Designing a minibinder against RsfS

The target is ribosomal silencing factor RsfS from Gammaproteobacteria.

Target sequence: MSDITTLTSAVSPLAATQLSTEQLRDLVIDAMEDLKAQDISVLDVRAISDVTDIMIIASGASNRQVAAIANNVVEKAKAQGQQPVGTEGENNSEWVLVDLGDVIAHVMQPEVRAFYQLEKLWETAPEQVVNELASR

Starting binder: SERRRQDLIKYMNLIILIMVNLAIRKGLSEEQIAELLEEMLEEKEEGLELEEELEGVEEEEAEEALSNFFENFIEKFRGKIEYLAANQ

Computed backbone of the complex, before any changes:
């Protein structure tokens, strides 16, 4: 029996490998803690956003640590069969966004995090702006 | 592709919301914020047009072009907000 046959028979449909929101949340937190991410903040944004269910924000002290934390989140998700939707970030890895669908992770250097204050995003944005963006 | 277009809309809307929040915290006037929002929405439309032009381009090349668009968008509006805040 060849390894190709074994691999083919072990490949499941993508639906069979999807994690629940809570499982994905816990996986991301664990991946961040693995690399000593600081100030991990978990925000349930379901009531105010159709974009995702959970936002997780964490800090890395340097661009190298930010990149490493973000990569570990990606690799741990892949290891559990969760394909990342995408990653985006500023130059120099000062802020990396990892989109896992139900969870969006933000890994940021502390000064960048304090500058943008993502934790307060829903508290200060005018309802008119939120509604305008939701319409398109 | 349709998925890539929806992802672009998702990330642009998040970035715009972040920029509006930043403008508010920096003390920009409601008029200044409305003008910034209009400009950001115009740039969002340009991003959607760019995505459409990338149909048929290799995935890695298209992703790089869109990533550069995001980086330029963030740099432009962060700088504009900082400039306006310093001159109020």
């Amino acid at each position: 029996m060849s390894d190709i046959t074994t691999l083919t028979s072990a490949v499941s449909p993508l639906a069979a490998t999807q994690l629940s929101t809570e499982q994905l949340r816990d996986l991301v937190i664990d991946a961040m803690e693995d690399l000593k991410a600081q100030d991990i903040s978990v925000l349930d944004v379901r009531a105010i956003s159709d974009v995702t269910d959970i936002m997780i924000i964490a800090s890395g002290a340097s661009n190298r640590q930010v990149a490493a934390i973000a990569n570990n989140v990606v690799e741990k998700a892949k290891a559990q069969g969760q394909q990342p939707v995408g990653t985006e970030g500023e130059n120099n890895s000062e802020w990396v966004l990892v989109d896992l669908g139900d969870v969006i992770a933000h890994v940021m250097q502390p000064e960048v995090r304090a500058f943008y204050q993502l934790e307060k995003l829903w508290e200060t944005a005018p309802e008119q702006v939120v509604n305008e963006l939701a319409s398109r | 592709s349709e998925r890539r277009r929806q992802d672009l809309i998702k990330y642009m809307n998040l970035i715009i919301l972040i920029m509006v929040n930043l403008a508010i915290r920096k003390g920009l006037s409601e008029e200044q914020i409305a003008e910034l929002l209009e400009e950001m929405l115009e740039e969002k439309e340009e991003g959607l047009e760019l995505e459409e032009e990338l149909e048929g381009v290799e995935e890695e090349e298209a992703e790089e072009a869109l990533s550069n668009f995001f980086e330029n968008f963030i740099e432009k509006f962060r700088g504009k907000i900082e400039y306006l805040a310093a001159n109020q």

Every structure here is predicted, and every verdict on binding is computed from those structures, not measured.

1. What happens if the binder takes Leu14 to Phe and Leu41 to Phe? Leu14, on its first helix, grazes the target's Met55, Leu97, His106 and Leu121, while Leu41, on its second, rests against target Glu132. The pair is expected to hurt, so the starting design remains the current lead. The variant has no reliable placement on RsfS. The rings may be too bulky, though neither can be blamed alone.

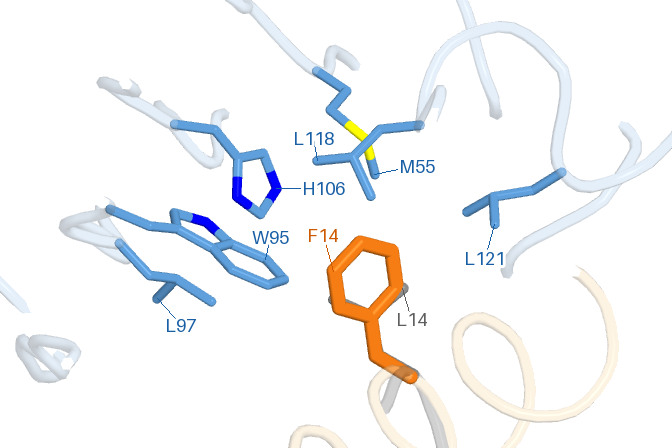
Leu14 to Phe near target Met55, Leu97, His106 and Leu121, with the old side chain in gray, the new one in orange and target residues in blue. Only one of the repeated predictions is pictured each time, with dashes for its possible hydrogen bonds; a bond that most other predictions lack is treated as absent in the text.

2. How about Leu14 to Val with Leu22 to Met? Leu14 makes only those light contacts, while Leu22, further along the first helix, lies against target Phe115 and Tyr116. These replacements are expected to hurt badly and are dropped. No dependable bound arrangement emerges. Valine's shorter reach and poorer fit to helices could matter, as could methionine's extra length.

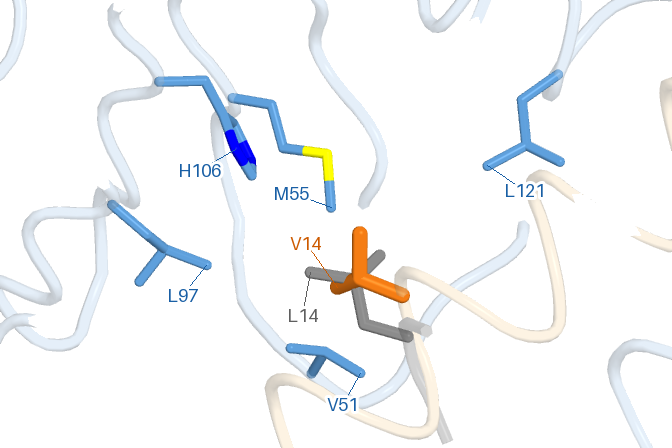
Leu14 to Val among target Val51, Met55, Leu97, His106 and Leu121.

3. What do Ile9 to Ala and Ile18 to Glu do to the first helix? Ile9 has no lasting contact with RsfS, whereas Ile18 nestles among target Trp95, Tyr116, Leu118 and Leu121. This round is expected to hurt a great deal, and the current lead stands. The binder cannot be placed with confidence. Burying a charge in that greasy patch is a likely cause, although the alanine may contribute.

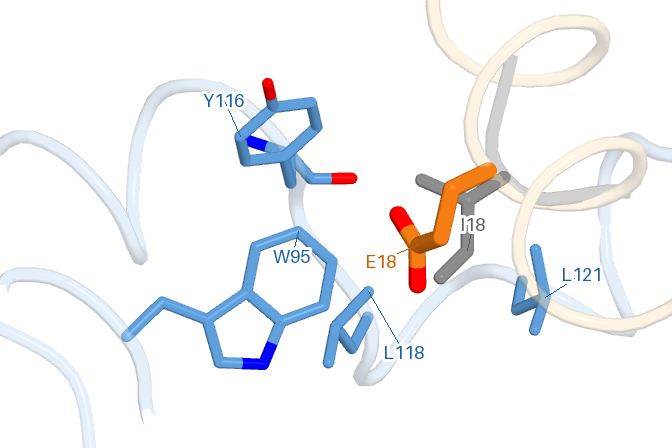
Ile18 to Glu, laid onto the earlier design's pose, with target Trp95, Tyr116, Leu118 and Leu121.

4. What follows from Arg25 to Phe and Lys26 to Leu, at the end of the first helix? Arg25 hydrogen-bonds to the target backbone at Phe115 and Tyr116 and touches Gln117, while Lys26 leans on target Phe115. Together they are expected to help, and both enter the current lead. Phe25 lies against target Gln117 and Lys120, and Leu26 finds no steady partner. Binder Asn21 gains hydrogen bonds to the target backbone at Tyr116 and Gln117. Those bonds, or less positive charge near target Lys120, may explain the gain.

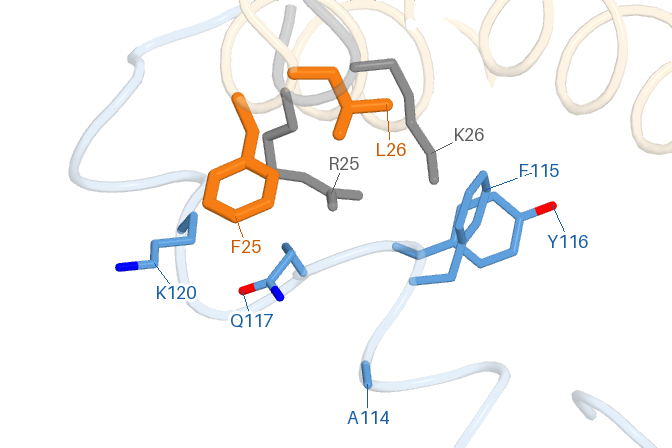
Arg25 to Phe and Lys26 to Leu beside target Phe115, Tyr116, Gln117 and Lys120.

5. How does the binder fare with Leu22 to Tyr and Phe25 to Leu? Leu22 meets target Phe115 and Tyr116, and Phe25 meets target Gln117 and Lys120. The combination is expected to hurt severely and is set aside. There is no trustworthy complex to inspect, but tyrosine might crowd the target's two aromatic rings.

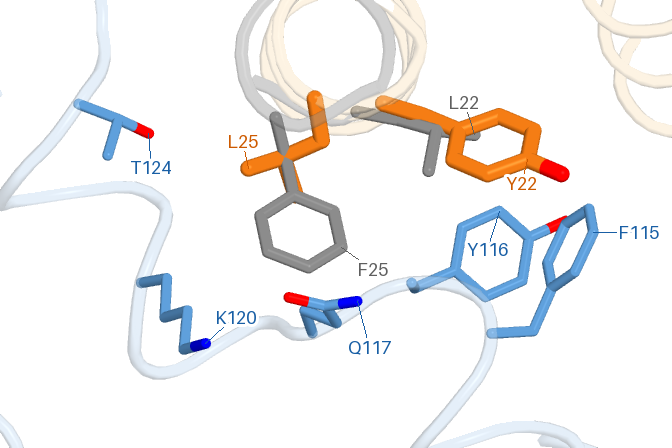
Leu22 to Tyr and Phe25 to Leu near target Phe115, Tyr116, Gln117 and Lys120.

6. What about Leu26 to His alone? In the current lead, Leu26 makes no consistent contact with the target. The replacement is expected to hurt greatly, so leucine stays. The prediction no longer settles on a convincing pose, a result the contacts do not explain.

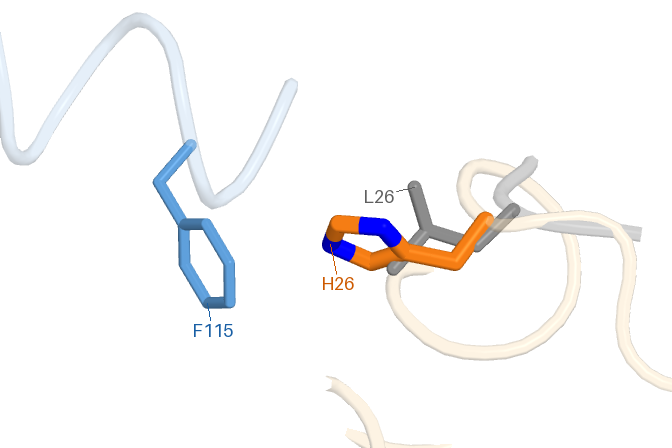
Leu26 to His, laid onto the earlier design's pose, next to target Phe115.

7. Where do Met19 to Tyr and Leu37 to Ala take the design? Met19, on the first helix, touches target Tyr116, and Leu37, on the second, touches target Val130 and Leu133. They are expected to hurt substantially, and neither is kept. The binder's position becomes uncertain. Added bulk at 19 or lost nonpolar surface at 37 could be responsible.

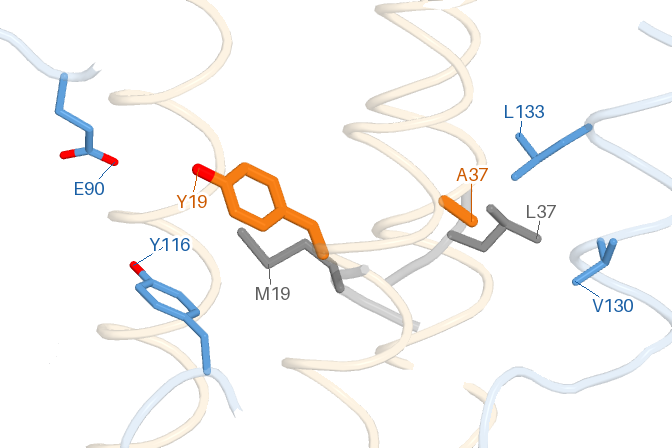
Met19 to Tyr and Leu37 to Ala with target Glu90, Tyr116, Val130 and Leu133.

8. What is the effect of Leu22 to Ala? Leu22 still sits against target Phe115 and Tyr116. This single replacement is expected to help a great deal and joins the current lead. Ala22 touches only Tyr116, but contacts appear elsewhere: binder Tyr11 with target Leu97, binder Leu26 with target Phe115, and binder Ile74 with target Trp95. A small side chain probably lets the helices seat better, which would fit the poor showing of the pairs containing Met22 or Tyr22.

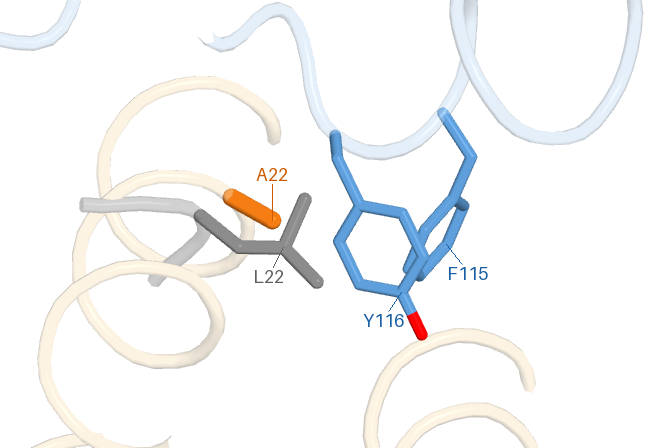
Leu22 to Ala facing target Phe115 and Tyr116.

9. How does Ile15 to Asp compare? Ile15, midway along the first helix, rests on target Trp95. Aspartate is expected to hurt and is not adopted. It only brushes the tryptophan, and binder Glu71 loses its packing against target Gly89. A short, charged side chain is probably a poor cover for a broad aromatic ring.

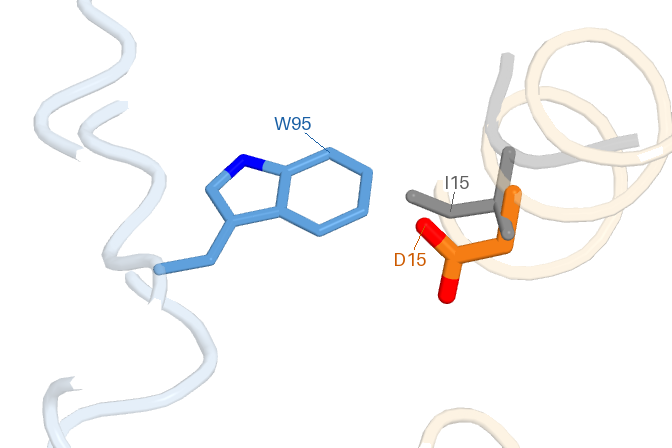
Ile15 to Asp beside target Trp95.

10. What comes of Met19 to Phe with Phe25 to Asn? Met19 contacts target Tyr116, and Phe25 contacts target Gln117 and Lys120. The pair is expected to hurt, leaving the current lead in place. Asn25 keeps the same partners and Phe19 adds target Phe115, but binder Tyr11, Leu14 and Ile16 lose target Leu97, Met55 and Leu133, respectively. A ring at 19 may shift the helix, though this round does not isolate it.

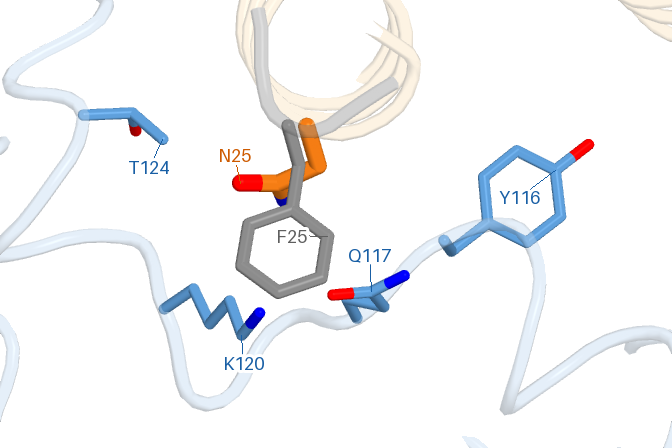
Phe25 to Asn with target Tyr116, Gln117, Lys120 and Thr124.

11. What if the third helix takes Arg78 to Gln and Glu82 to Trp? Both original residues lie against target Phe115. The change is expected to hurt heavily and is discarded. With no credible pose, the cause is a guess: glutamine may lack arginine's reach, or tryptophan may not fit beside the target's ring.

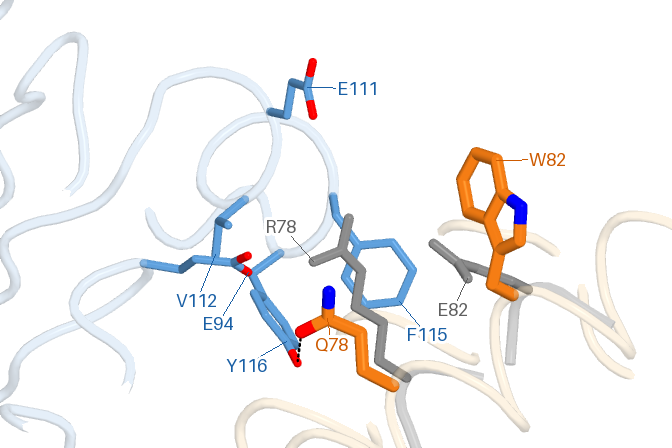
Arg78 to Gln and Glu82 to Trp near target Glu111, Val112, Phe115 and Tyr116.

12. How do Leu26 to His and Leu37 to Ile behave together? Leu26 now touches target Phe115, while Leu37 only skims target Val129 and Glu132. They are expected to help, and both are carried forward. His26 lies against Phe115 and hydrogen-bonds to its backbone, while Ile37 reaches target Val130 and Leu133. Either could supply the benefit. The same histidine was very costly in round 6, so its value seems to depend on its surroundings, which now include Ala22 and Ile37.

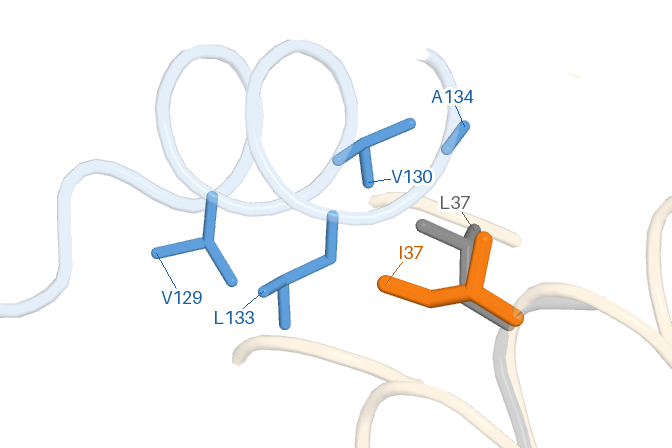
Leu37 to Ile, with the old binder laid onto the new pose, near target Val129, Val130 and Leu133.

13. What about Asp7 to Ile with Ile15 to Met? Asp7, early in the first helix, makes glancing contact with target Val85, and Ile15 sits on target Trp95. This pair is expected to help and becomes part of the current lead. Ile7 settles against Val85, Met15 keeps Trp95, and binder Leu14 gains target Val51. Isoleucine plausibly suits a nonpolar neighbor and removes a negative charge that started out near target Asp99, but the methionine may share the credit.

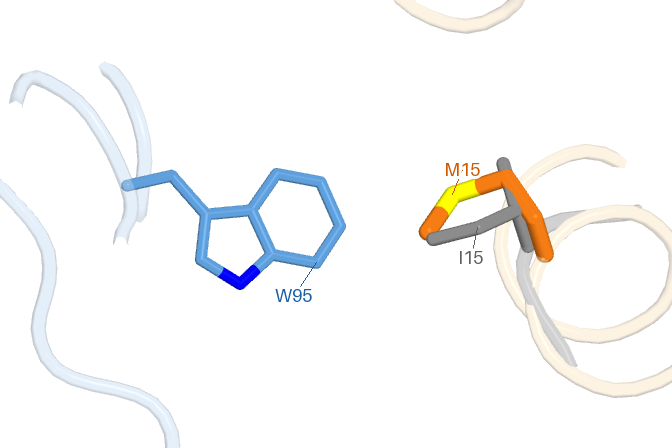
Ile15 to Met beside target Trp95.

14. What does Ile24 to Glu do? Ile24, late in the first helix, lies against target Thr124. The replacement is expected to make little difference, so isoleucine is retained. Glu24 hardly reaches Thr124, and other binder residues trade contacts along the target's C-terminal stretch. Those gains and losses may cancel.

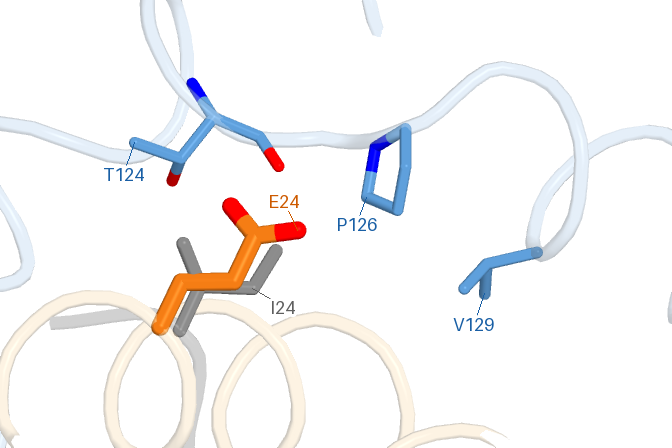
Ile24 to Glu with target Thr124, Pro126 and Val129.

15. How do Asn21 to Ser and Phe25 to Gln turn out? Asn21 hydrogen-bonds to target Thr124 and the backbone of Tyr116 and Gln117, and also touches target Leu121 and Pro126. Phe25 rests on target Gln117 and Lys120. Binding is expected to stay about the same, and the current lead holds. Ser21 keeps the Thr124 bond and the Pro126 contact, while Gln25 keeps phenylalanine's partners and bonds to the Tyr116 backbone. Glutamine may make up for what serine gives away.

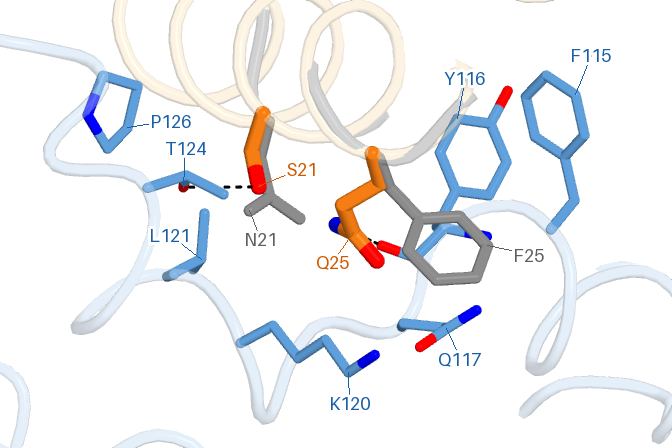
Asn21 to Ser and Phe25 to Gln among target Tyr116, Gln117, Lys120, Thr124 and Pro126.

16. And Phe25 to Asn on its own? The binder's ring lies across target Gln117 and Lys120. Asparagine is expected neither to help nor to hurt appreciably, and Phe25 stays. Asn25 reaches both partners, so a ring seems unnecessary here. That points toward Phe19 as the trouble in round 10, although the surrounding design has since changed.

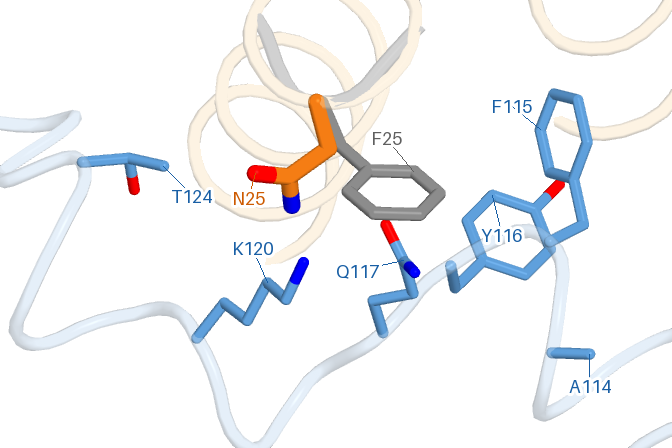
Phe25 to Asn near target Phe115, Tyr116, Gln117 and Lys120.

17. What happens with Phe25 to Tyr? The old side chain's partners are again target Gln117 and Lys120. The effect is expected to be about neutral, so the current lead is unchanged. Tyr25 makes the same contacts, and its hydroxyl appears to add nothing useful.

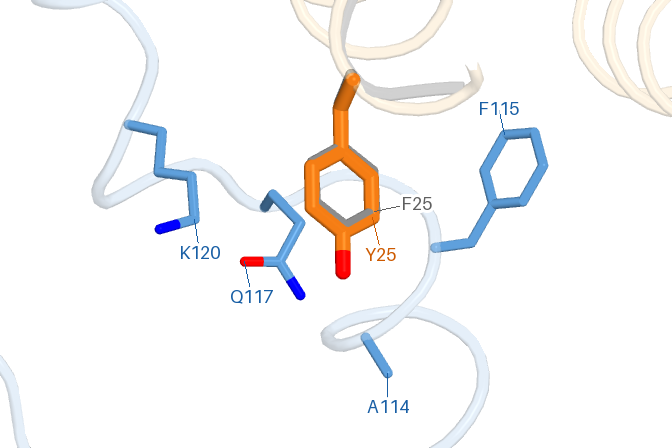
Phe25 to Tyr with target Ala114, Phe115, Gln117 and Lys120.

18. How does Arg3 to Val play out? Arg3, near the binder's N-terminus, just grazes target Val85. The replacement is expected to leave binding much as it is and is not taken up. Val3 has no persistent target contact, suggesting that this position lies at the fringe of the interface.

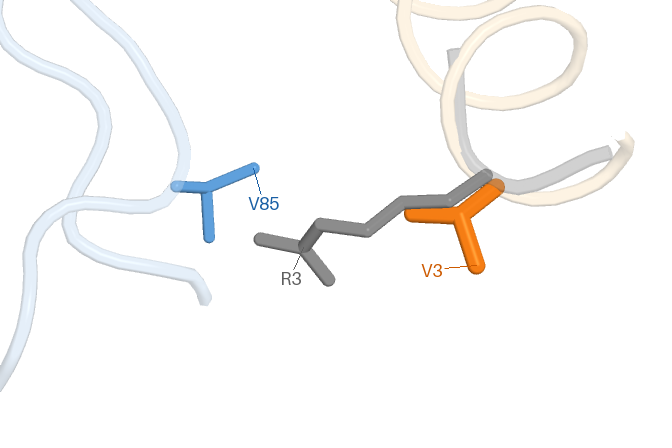
Arg3 to Val near target Val85.

The best design overall comes from round 13 and is predicted to bind far better than the start. It carries Asp7 to Ile, Ile15 to Met, Leu22 to Ala, Arg25 to Phe, Lys26 to His and Leu37 to Ile.

Final binder: SERRRQILIKYMNLMILIMVNAAIFHGLSEEQIAELIEEMLEEKEEGLELEEELEGVEEEEAEEALSNFFENFIEKFRGKIEYLAANQ

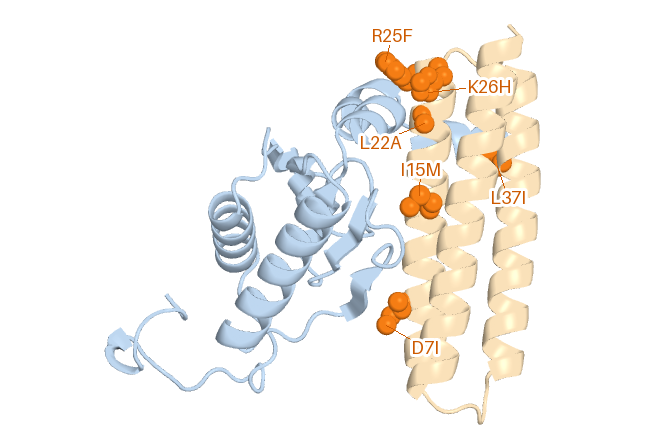
The final complex, with RsfS in pale blue, the binder in pale orange and side chains that differ from the start as orange spheres.

The predictions favor a binder whose first helix presents nonpolar side chains to the target's nonpolar ones: Ile7 to target Val85, Met15 to target Trp95, Ile18 to target Trp95, Tyr116 and Leu118, and Met19 to target Tyr116. Leucine remains the preferred choice at 14. The clearest lesson is to keep position 22 small, since alanine alone brings a large predicted gain beside target Tyr116.

Polar contacts flank this core. Binder Lys10 forms a salt bridge and Tyr11 a hydrogen bond with target Asp99, though neither is varied. Position 21 appears to suit a hydrogen-bonding partner for target Thr124, and binder His26 bonds to the backbone of target Phe115, although it is favored only in designs that also have Ala22 and Ile37. The other helices lend support, with Ile37 against target Val130 and Leu133, and the long side chains of Arg78 and Glu82 against target Phe115. Binder positions 3, 24 and 25 show some tolerance in the final design.

The predictions argue against aspartate at 15 and, on the less direct evidence of paired replacements, against a negative charge at 18, large side chains at 22, aromatic rings at 14 or 19, alanine at 37, and glutamine with tryptophan at 78 and 82.